# Antibody substitutions at a helical site on a YCII-related protein

An arginine on a helix of the target, a YCII-related domain-containing protein from Mycobacteriaceae, lay where the heavy chain (HC) and light chain (LC) of an antibody Fv met its surface. The surrounding site was mostly helical and mixed acidic with nonpolar residues. All structures and outcomes reported here were computed with a structural model and, though plausible, have not been checked by experiment.

Target sequence: MFLFRLIPPRADFAQTMTDIEQHTMHLHMTYWQELLAAGRVVVYGPVADPEGVWGLGVLRAADRAEALAIAEDDPSVRAGVNTFEVLEIMGGTTG

Starting Fv: VH: EVQLVESGGGLVQPGRSLRLSCTASGFTFSDYFMSWVRQAPGKGLEWVAEIRTERTGYHTEYAESVKGRFTISRDDSKSIVYLQMNSLRTEDTALYYCTRIPDKKRRPNSGGYGYMDVWGKGTTVTVSS VL: DIQMTQSPSSVSASVGDRVTITCRASQSVGMLLNWYQQKPGKAPKLLIYAASNLQSGVPSRFSGSGSGTDFTLTISSLQPEDFASYFCQQTLRRPYTFGGGTKVEME

Co-folded model of the target and the binder:
């Protein structure tokens, strides 16, 4: 399993989105909803971090290369609004 | 100075195979996604296949119409992208363009817009009995 | 697959005219819409990327606008070298689909 972290362009992004950014994030939400429906996601959602809200995803992928390909296709990443990181979860356990 | 030069096109019978090559020069080839786009005579443009960089293990994507029959690959040491075309059909008849897609590597862990900023002149594939 | 519909399919125009070409996506593509020019017997050339960004070396008479499903390419004052076909392309979701093209021809 792989941790996906969606990194906003600024700390207050969740509170200060422009109309274009909001529309981009709707496309982003649709993308993750499709991944969930396809069984590719364990969990995803915003994280209430005191230093600014960011996005979490836990991916079911065969390897890091597959996880990176999924991350590169996130509409908010494609649009240049957000960046990301992908990290392997060593010995991940699901409930 | 940036160039993409396709080769390997020709006249073939249905069911046969061809291998297209695209030789790149004038830029750091390994930094770019590469793609094939085709244009049937008198018709519009159709995206065929894409290959990414080493970062994703050279992840590939294909149009449904060619999936299972065509294979895109690349050799970064030679700056060449290939399109292996098997089980060719008459509807595969087209001018095949090699294209370059910028990747935003200067921002680590970011994606690209997917636009094709450089195109080759194309190589013609004719599938006819 | 995301369908791209261009209109008009052709337009007759004179040098100096303002030409407007539209492109409609069957579902939202956000800003991920590109415009290409193709002259007879030549490969396409990128004009506009991500809806409104002018590619380096492209004259400023070309501009792009729109987001979501409706996009416009505008040539503010048509020049002799602008008689060509123009294609939009979405790059949100694979397969990357092109519009059917708009031929701009001399009146």
């Amino acid at each position: 399993m792989f941790l996906f972290r969606l990194i906003p362009p600024r700390a207050d992004f969740a509170q200060t989105m422009t109309d274009i950014e909001q529309h981009t994030m709707h496309l982003h939400m649709t993308y993750w909803q499709e991944l969930l429906a396809a069984g590719r996601v364990v969990v995803y959602g915003p994280v209430a971090d005191p230093e600014g809200v960011w996005g979490l995803g836990v991916l079911r992928a065969a390897d890091r290369a597959e996880a990176l390909a999924i991350a590169e296709d996130d509409p908010s990443v494609r649009a240049g609004v957000n960046t990301f990181e992908v990290l392997e979860i060593m010995g991940g356990t699901t409930g | 100075e940036v160039q993409l030069v396709e080769s390997g096109g020709g006249l073939v019978q249905p069911g046969r195979s061809l291998r297209l090559s695209c030789t790149a020069s004038g830029f750091t080839f390994s930094d770019y996604f590469m793609s094939w786009v085709r244009q049937a005579p008198g018709k519009g443009l159709e995206w065929v296949a894409e290959i990414r960089t080493e970062r994703t293990g050279y992840h590939t994507e294909y149009a449904e119409s060619v999936k299972g029959r065509f294979t895109i690959s690349r050799d970064d040491s030679k700056s060449i992208v290939y399109l292996q075309m098997n089980s060719l059909r008459t509807e595969d008849t087209a001018l095949y363009y090699c294209t370059r897609i910028p990747d935003k590597k200067r921002r680590p862990n970011s994606g690209g817009y997917g636009y094709m900023d450089v195109w080759g002149k194309g190589t013609t594939v004719t599938v006819s009995s | 697959d995301i369908q791209m519909t261009q209109s008009p399919s052709s337009v007759s125009a004179s040098v100096g005219d303002r030409v407007t070409i539209t492109c409609r996506a069957s579902q939202s593509v956000g800003m991920l819409l590109n415009w290409y020019q193709q002259k007879p017997g030549k490969a396409p050339k990128l004009l506009i990327y991500a809806a409104s960004n002018l590619q380096s070396g492209v004259p400023s008479r070309f501009s792009g606008s729109g987001s979501g499903t409706d996009f416009t390419l505008t040539i503010s004052s048509l020049q002799p070298e602008d008689f060509a076909s123009y294609f939009c392309q979405q790059t949100l979701r694979r397969p990357y689909t092109f519009g059917g093209g708009t031929k701009v021809e001399m009146e």

Numbering is sequential along each chain and follows no antibody scheme. Binder residues are marked HC or LC. Each candidate was compared with the baseline, the best design up to that point.

## The CDR3 loops and CDR-H2

Candidate 1, HC N109->L / LC L92->W, was predicted to be harmful. HC N109 had packed against target F84 and hydrogen-bonded to its backbone, while LC L92 had rested on target L27 and P75 with a backbone hydrogen bond to R78. The variant could not be placed reliably. Loss of the polar amide or crowding by the indole could have been responsible.

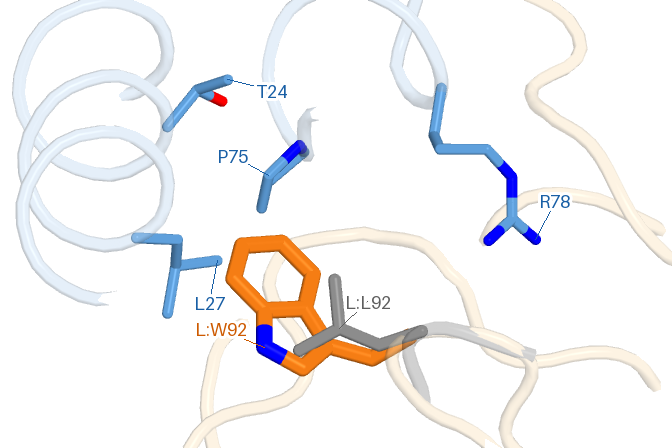
LC L92->W laid onto the baseline pose near target T24, L27, P75 and R78, with the old side chain gray, the new one orange and target residues blue. In every panel, a dashed line is a polar contact in that particular model; the description keeps to bonds found in a majority of the models.

Predicted affinity fell with candidate 2, HC R52->K. This CDR-H2 arginine had formed salt bridges with target E72 and D73, packed against A69 and hydrogen-bonded to the A69 backbone. Lysine kept the charge but gave no dependable pose, suggesting that the broad guanidinium group served these partners together in a way an amine could not.

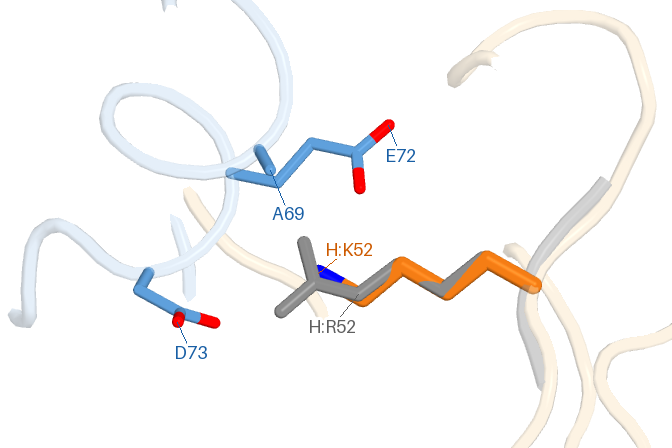
HC R52->K superimposed on the baseline pose, with target A69, E72 and D73.

Candidate 3, HC K105->N / HC Y113->G, brought a predicted gain and became the baseline. Neither residue at HC 105 touched the target consistently. HC Y113 had packed against target A79, whereas glycine only grazed R78, and LC Y96 gained packing on R78. Removing the ring may have let CDR-H3 settle differently, although the substitutions were not tested apart.

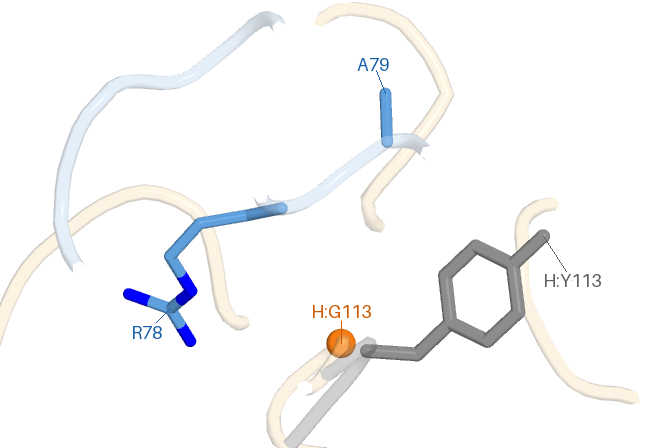
HC Y113->G beside target R78 and A79.

## Loops around target L27 and R78

The modelled interaction became much weaker in candidate 4, LC G30->Q. The CDR-L1 glycine had made only glancing contact with target H23 and L27, and the glutamine variant had no reliable pose. There may have been little room for a side chain, or the loop may have needed a backbone conformation that favors glycine.

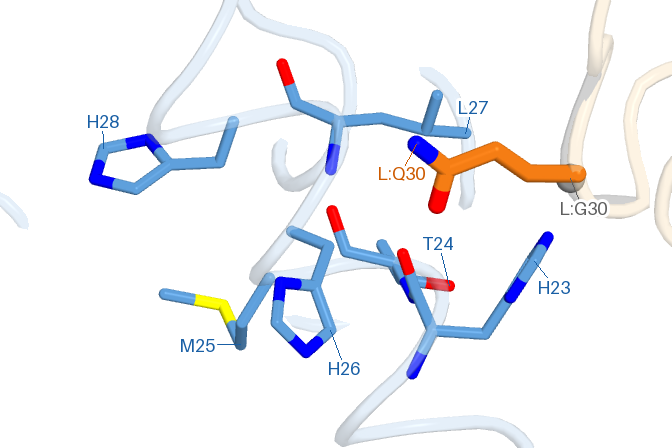
LC G30->Q overlaid on the baseline pose, with target H23, T24, M25, H26, L27 and H28.

Candidate 5, LC T91->Q / LC L92->E, produced a large predicted loss. In CDR-L3, the backbone of LC T91 had hydrogen-bonded to target R78, and LC L92 had covered target L27 and P75. The new arrangement was uncertain. Burying a carboxylate on that nonpolar patch would be costly, and glutamine might also have displaced the backbone that held the arginine.

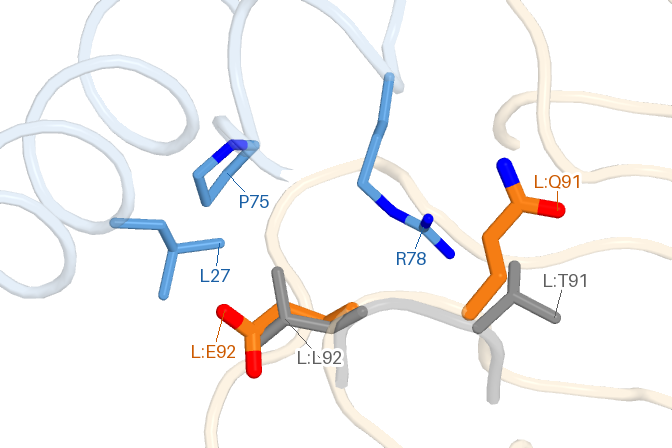
LC T91->Q / LC L92->E with target L27, P75 and R78.

With candidate 6, HC G114->N, predicted affinity rose sharply, and the substitution was carried forward. Glycine and asparagine both merely brushed target R78, so the contacts did not explain the gain. One possibility is that replacing a flexible glycine restricted CDR-H3 to a useful shape.

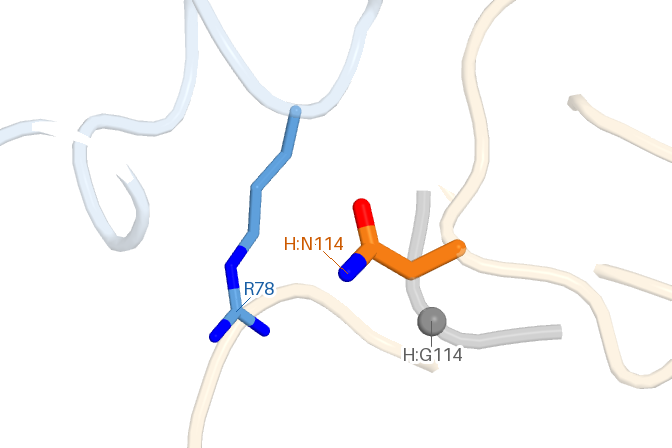
HC G114->N next to target R78.

## CDR-H2 and the flanking loops

Candidate 7, HC T56->Y / LC L32->R, was predicted to be strongly deleterious. HC T56 had sat against target L68 and A69, and LC L32 against target R78 and A79. No trustworthy pose emerged for the variant. Tyrosine may have been too large for the helix surface, and the new arginine may have been repelled by target R78.

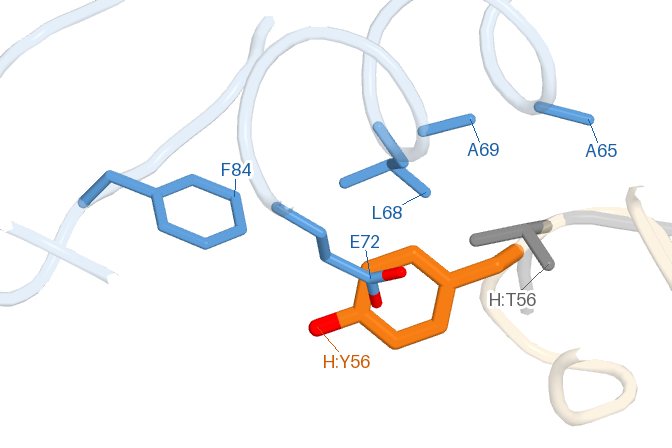
HC T56->Y placed on the baseline pose, with target A65, L68, A69, E72 and F84.

A large predicted loss followed in candidate 8, HC F33->N / HC R55->S. HC R55 had packed on target L68 and formed a salt bridge with E72, whereas serine only skimmed these residues and A65. HC 33, in CDR-H1, lost its light contact with target E72. Elsewhere, HC N105 gained a hydrogen bond to target E72, and HC R52 packed on target A69 and was no longer close to the like charge of R78. These adjustments apparently did not compensate.

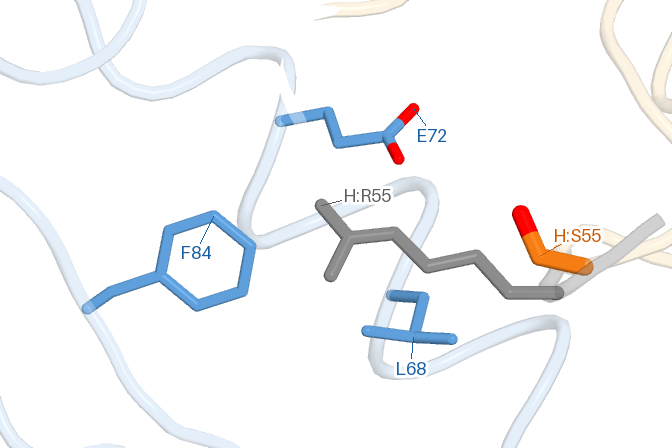
HC R55->S with target L68, E72 and F84.

Candidate 9, HC R55->E, was predicted to be neutral, and the baseline was kept. Glutamate gave up the salt bridge to target E72 and retained only slight contact with A65 and L68. HC N105 meanwhile hydrogen-bonded to target E72 and packed on F84, perhaps offsetting the loss. Tolerance of a charge reversal suggested that this salt bridge was dispensable, and that removing the HC F33 ring had mattered in candidate 8.

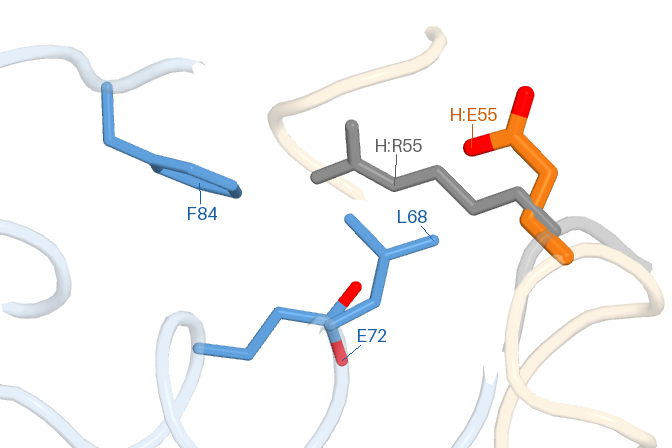
HC R55->E with target L68, E72 and F84.

## Packing around target R78, A79 and E72

Predicted affinity fell steeply for candidate 10, HC G113->E / LC M31->F. In the baseline, HC G113 shared a main-chain hydrogen bond with target R78, and LC M31 lay against target I20 and A79. The variant could not be positioned with confidence. Glutamate may have hindered the close backbone approach, or the rigid phenyl ring may have fitted less well than flexible methionine.

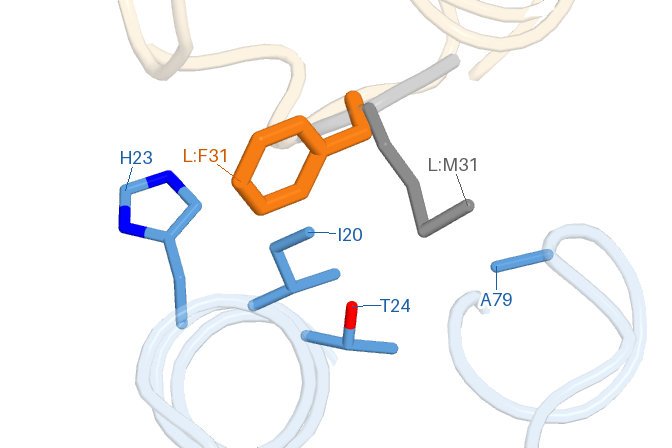
LC M31->F among target I20, H23, T24 and A79.

Candidate 11, HC R55->K / LC L32->V, made the modelled interaction much weaker. Lysine lost the salt bridge to target E72 and scarcely reached A65 and L68. Valine still packed on target R78 and A79, but LC L92 lost its packing on target L27, while HC P108 gained contact with target T83. Since HC 55 had tolerated glutamate, the shorter, beta-branched valine was the likelier cause, though it was not tested alone.

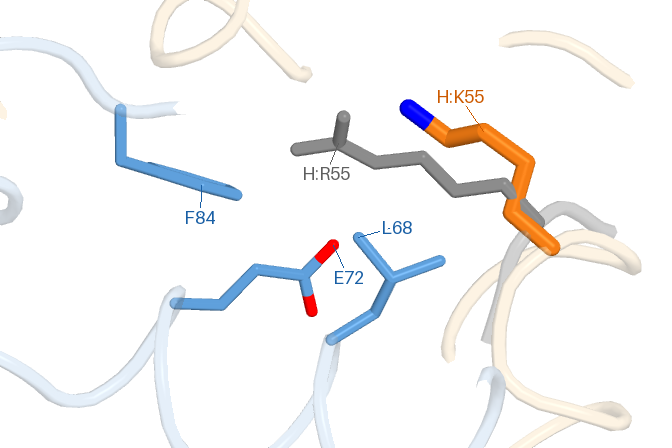
HC R55->K with target L68, E72 and F84.

Candidate 12, HC F33->W / HC N114->L, was predicted to be beneficial, and both substitutions entered the baseline. Marginal contacts became packing contacts, with tryptophan against target E72 and leucine against target R78, although LC Y96 ceased to pack on that arginine. Charged side chains have aliphatic stems that nonpolar groups can cover, which plausibly explained the gain. The share due to each substitution remained unknown.

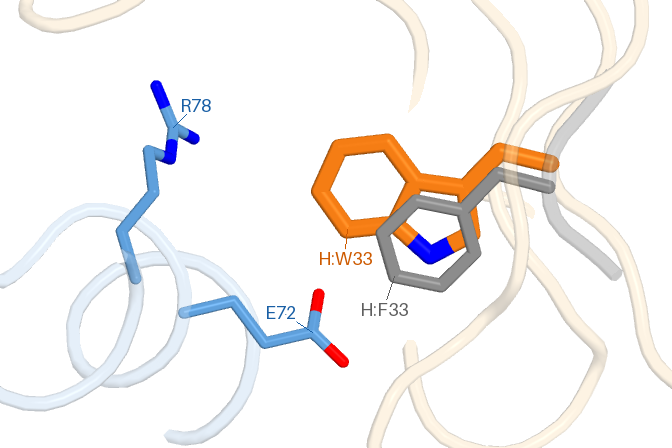
HC F33->W with target E72 and R78.

Candidate 13, LC L32->Y, gave a large predicted loss. Leucine had packed on target R78 and A79. Tyrosine kept the R78 contact, reached target L27 and P75 and hydrogen-bonded to the P75 backbone, while HC R106 gained packing on target V77. However, neither LC 32 nor LC M31 still packed on target A79. The larger ring may have won its new contacts at the expense of a better CDR-L1 fit.

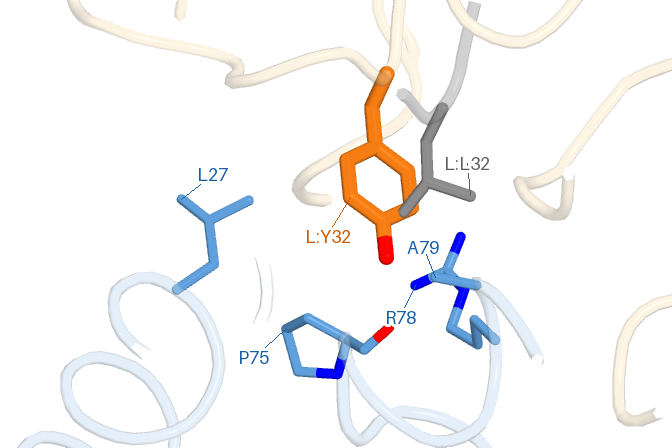
LC L32->Y with target L27, P75, R78 and A79.

## Polar contacts of CDR-L3 and CDR-H2

Candidate 14, HC R55->E / LC R93->L, was predicted to be harmful. The glutamate packed on target L68 and paired with R64, but lay near the like charge of E72. Leucine lost the salt bridge that LC R93 had made to target E34 and found no stable contact. Because HC R55->E alone had been neutral on an earlier baseline, the missing LC salt bridge was the more probable cause.

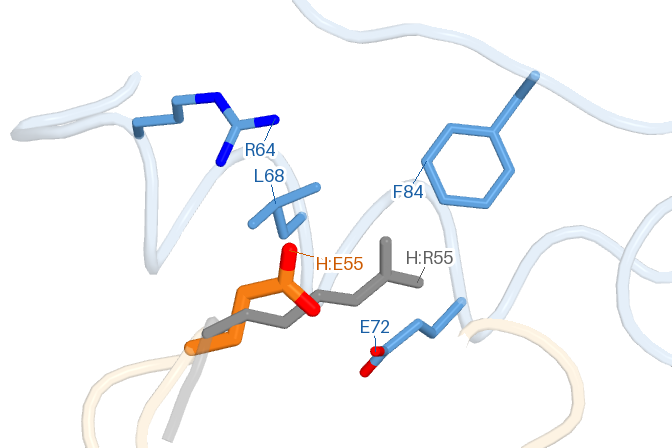
HC R55->E with target R64, L68, E72 and F84.

The modelled interaction weakened with candidate 15, LC Y96->I. Tyrosine had hydrogen-bonded to target R78, which isoleucine hardly touched. The shorter side chain had no hydroxyl and probably left the arginine's polar end less well satisfied.

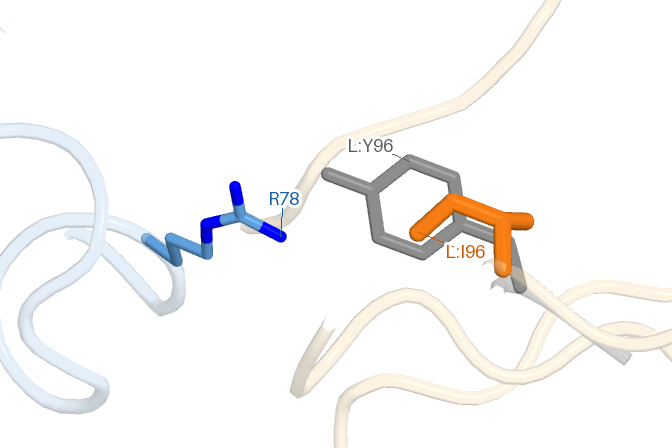
LC Y96->I beside target R78.

Candidate 16, LC R93->K, left predicted affinity essentially unchanged and was not carried forward. Lysine preserved the salt bridge to target E34, and the LC L92 backbone regained a hydrogen bond to target R78. In contrast to HC 52, this position appeared to accept either positive side chain.

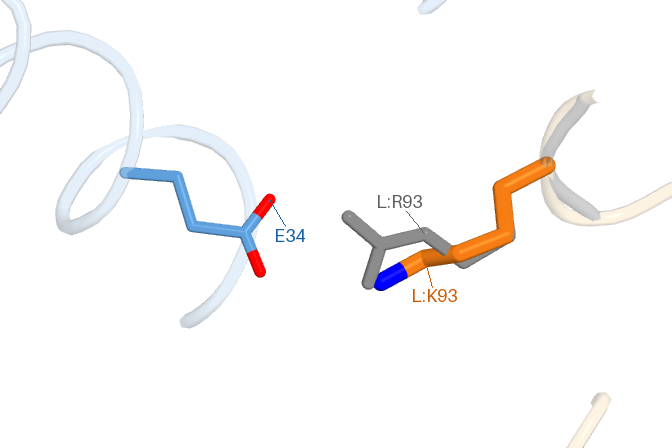
LC R93->K opposite target E34.

Predicted affinity fell markedly in candidate 17, HC T56->S / LC V29->W. Serine exchanged threonine's packing on target L68 and A69 for a hydrogen bond to E72, and HC R55 also lost its packing on target L68. At LC 29, both valine and tryptophan made only faint contact with target L27. The loss could have reflected reduced CDR-H2 packing, distortion of CDR-L1 by the bulky indole, or both.

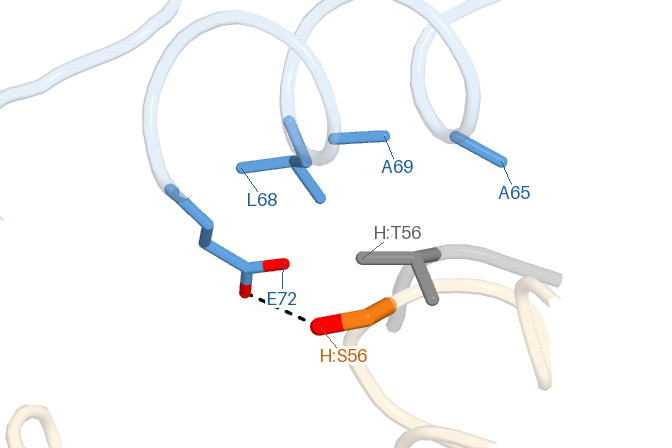
HC T56->S with target A65, L68, A69 and E72.

Candidate 18, LC Y96->W, was predicted to be deleterious. Tryptophan packed against target R78 but lacked tyrosine's hydrogen bond to it. The LC L92 backbone gained a bond to that arginine, while HC R52 lost packing on target E72. Together with the isoleucine result, this suggested that nonpolar bulk could not replace the tyrosine hydroxyl.

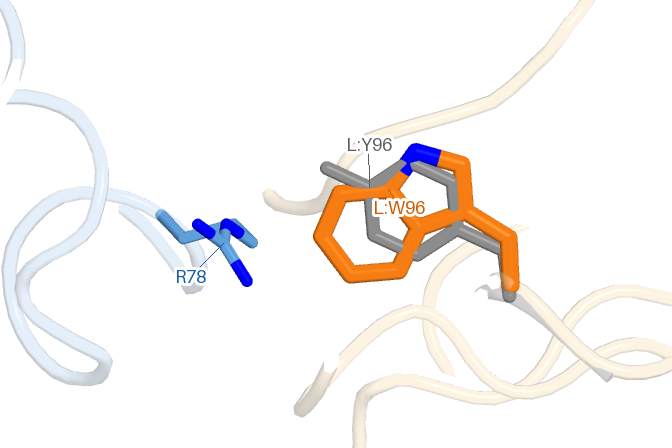
LC Y96->W beside target R78.

## The whole interface

The best design was candidate 12, whose predicted affinity was far above that of the starting Fv. It carried HC F33->W / HC K105->N / HC Y113->G / HC G114->L, with the LC unchanged.

Final Fv: VH: EVQLVESGGGLVQPGRSLRLSCTASGFTFSDYWMSWVRQAPGKGLEWVAEIRTERTGYHTEYAESVKGRFTISRDDSKSIVYLQMNSLRTEDTALYYCTRIPDKNRRPNSGGGLYMDVWGKGTTVTVSS VL: DIQMTQSPSSVSASVGDRVTITCRASQSVGMLLNWYQQKPGKAPKLLIYAASNLQSGVPSRFSGSGSGTDFTLTISSLQPEDFASYFCQQTLRRPYTFGGGTKVEME

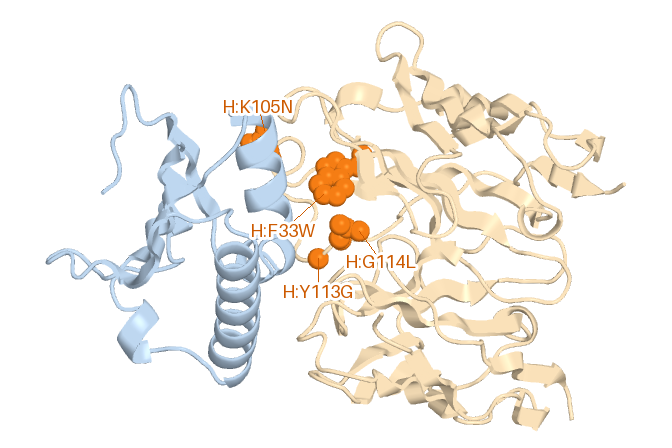
The final complex, with the target pale blue, the binder pale orange and side chains that differ from the start shown as orange spheres.

The predictions favored a binder that surrounded target R78 with both hydrogen bonds and nonpolar packing. The LC Y96 side chain and the backbones of LC T91 and HC G113 supplied the bonds, and leucines at LC 32 and HC 114 supplied the packing. Nearby, LC M31 covered target A79 and LC L92 covered target L27 and P75, although these binder positions were varied only in pairs.

At the acidic residues, the predictions favored arginine at HC 52 for target E72 and D73, and either arginine or lysine at LC 93 for target E34. Paired substitutions gave more tentative support to an aromatic ring at HC 33, threonine at HC 56 and glycine at HC 113. A positive charge at HC 55 appeared optional. The salt bridge from LC R94 to target D73 and the hydrogen bond from LC S28 to target H23 were present but untested.

The changes to avoid, according to the predictions, were lysine at HC 52, glutamine in place of LC G30, tyrosine at LC 32 and loss of the LC Y96 hydroxyl. Charged side chains at the nonpolar contacts of LC 32 and LC 92 were probably unfavorable as well.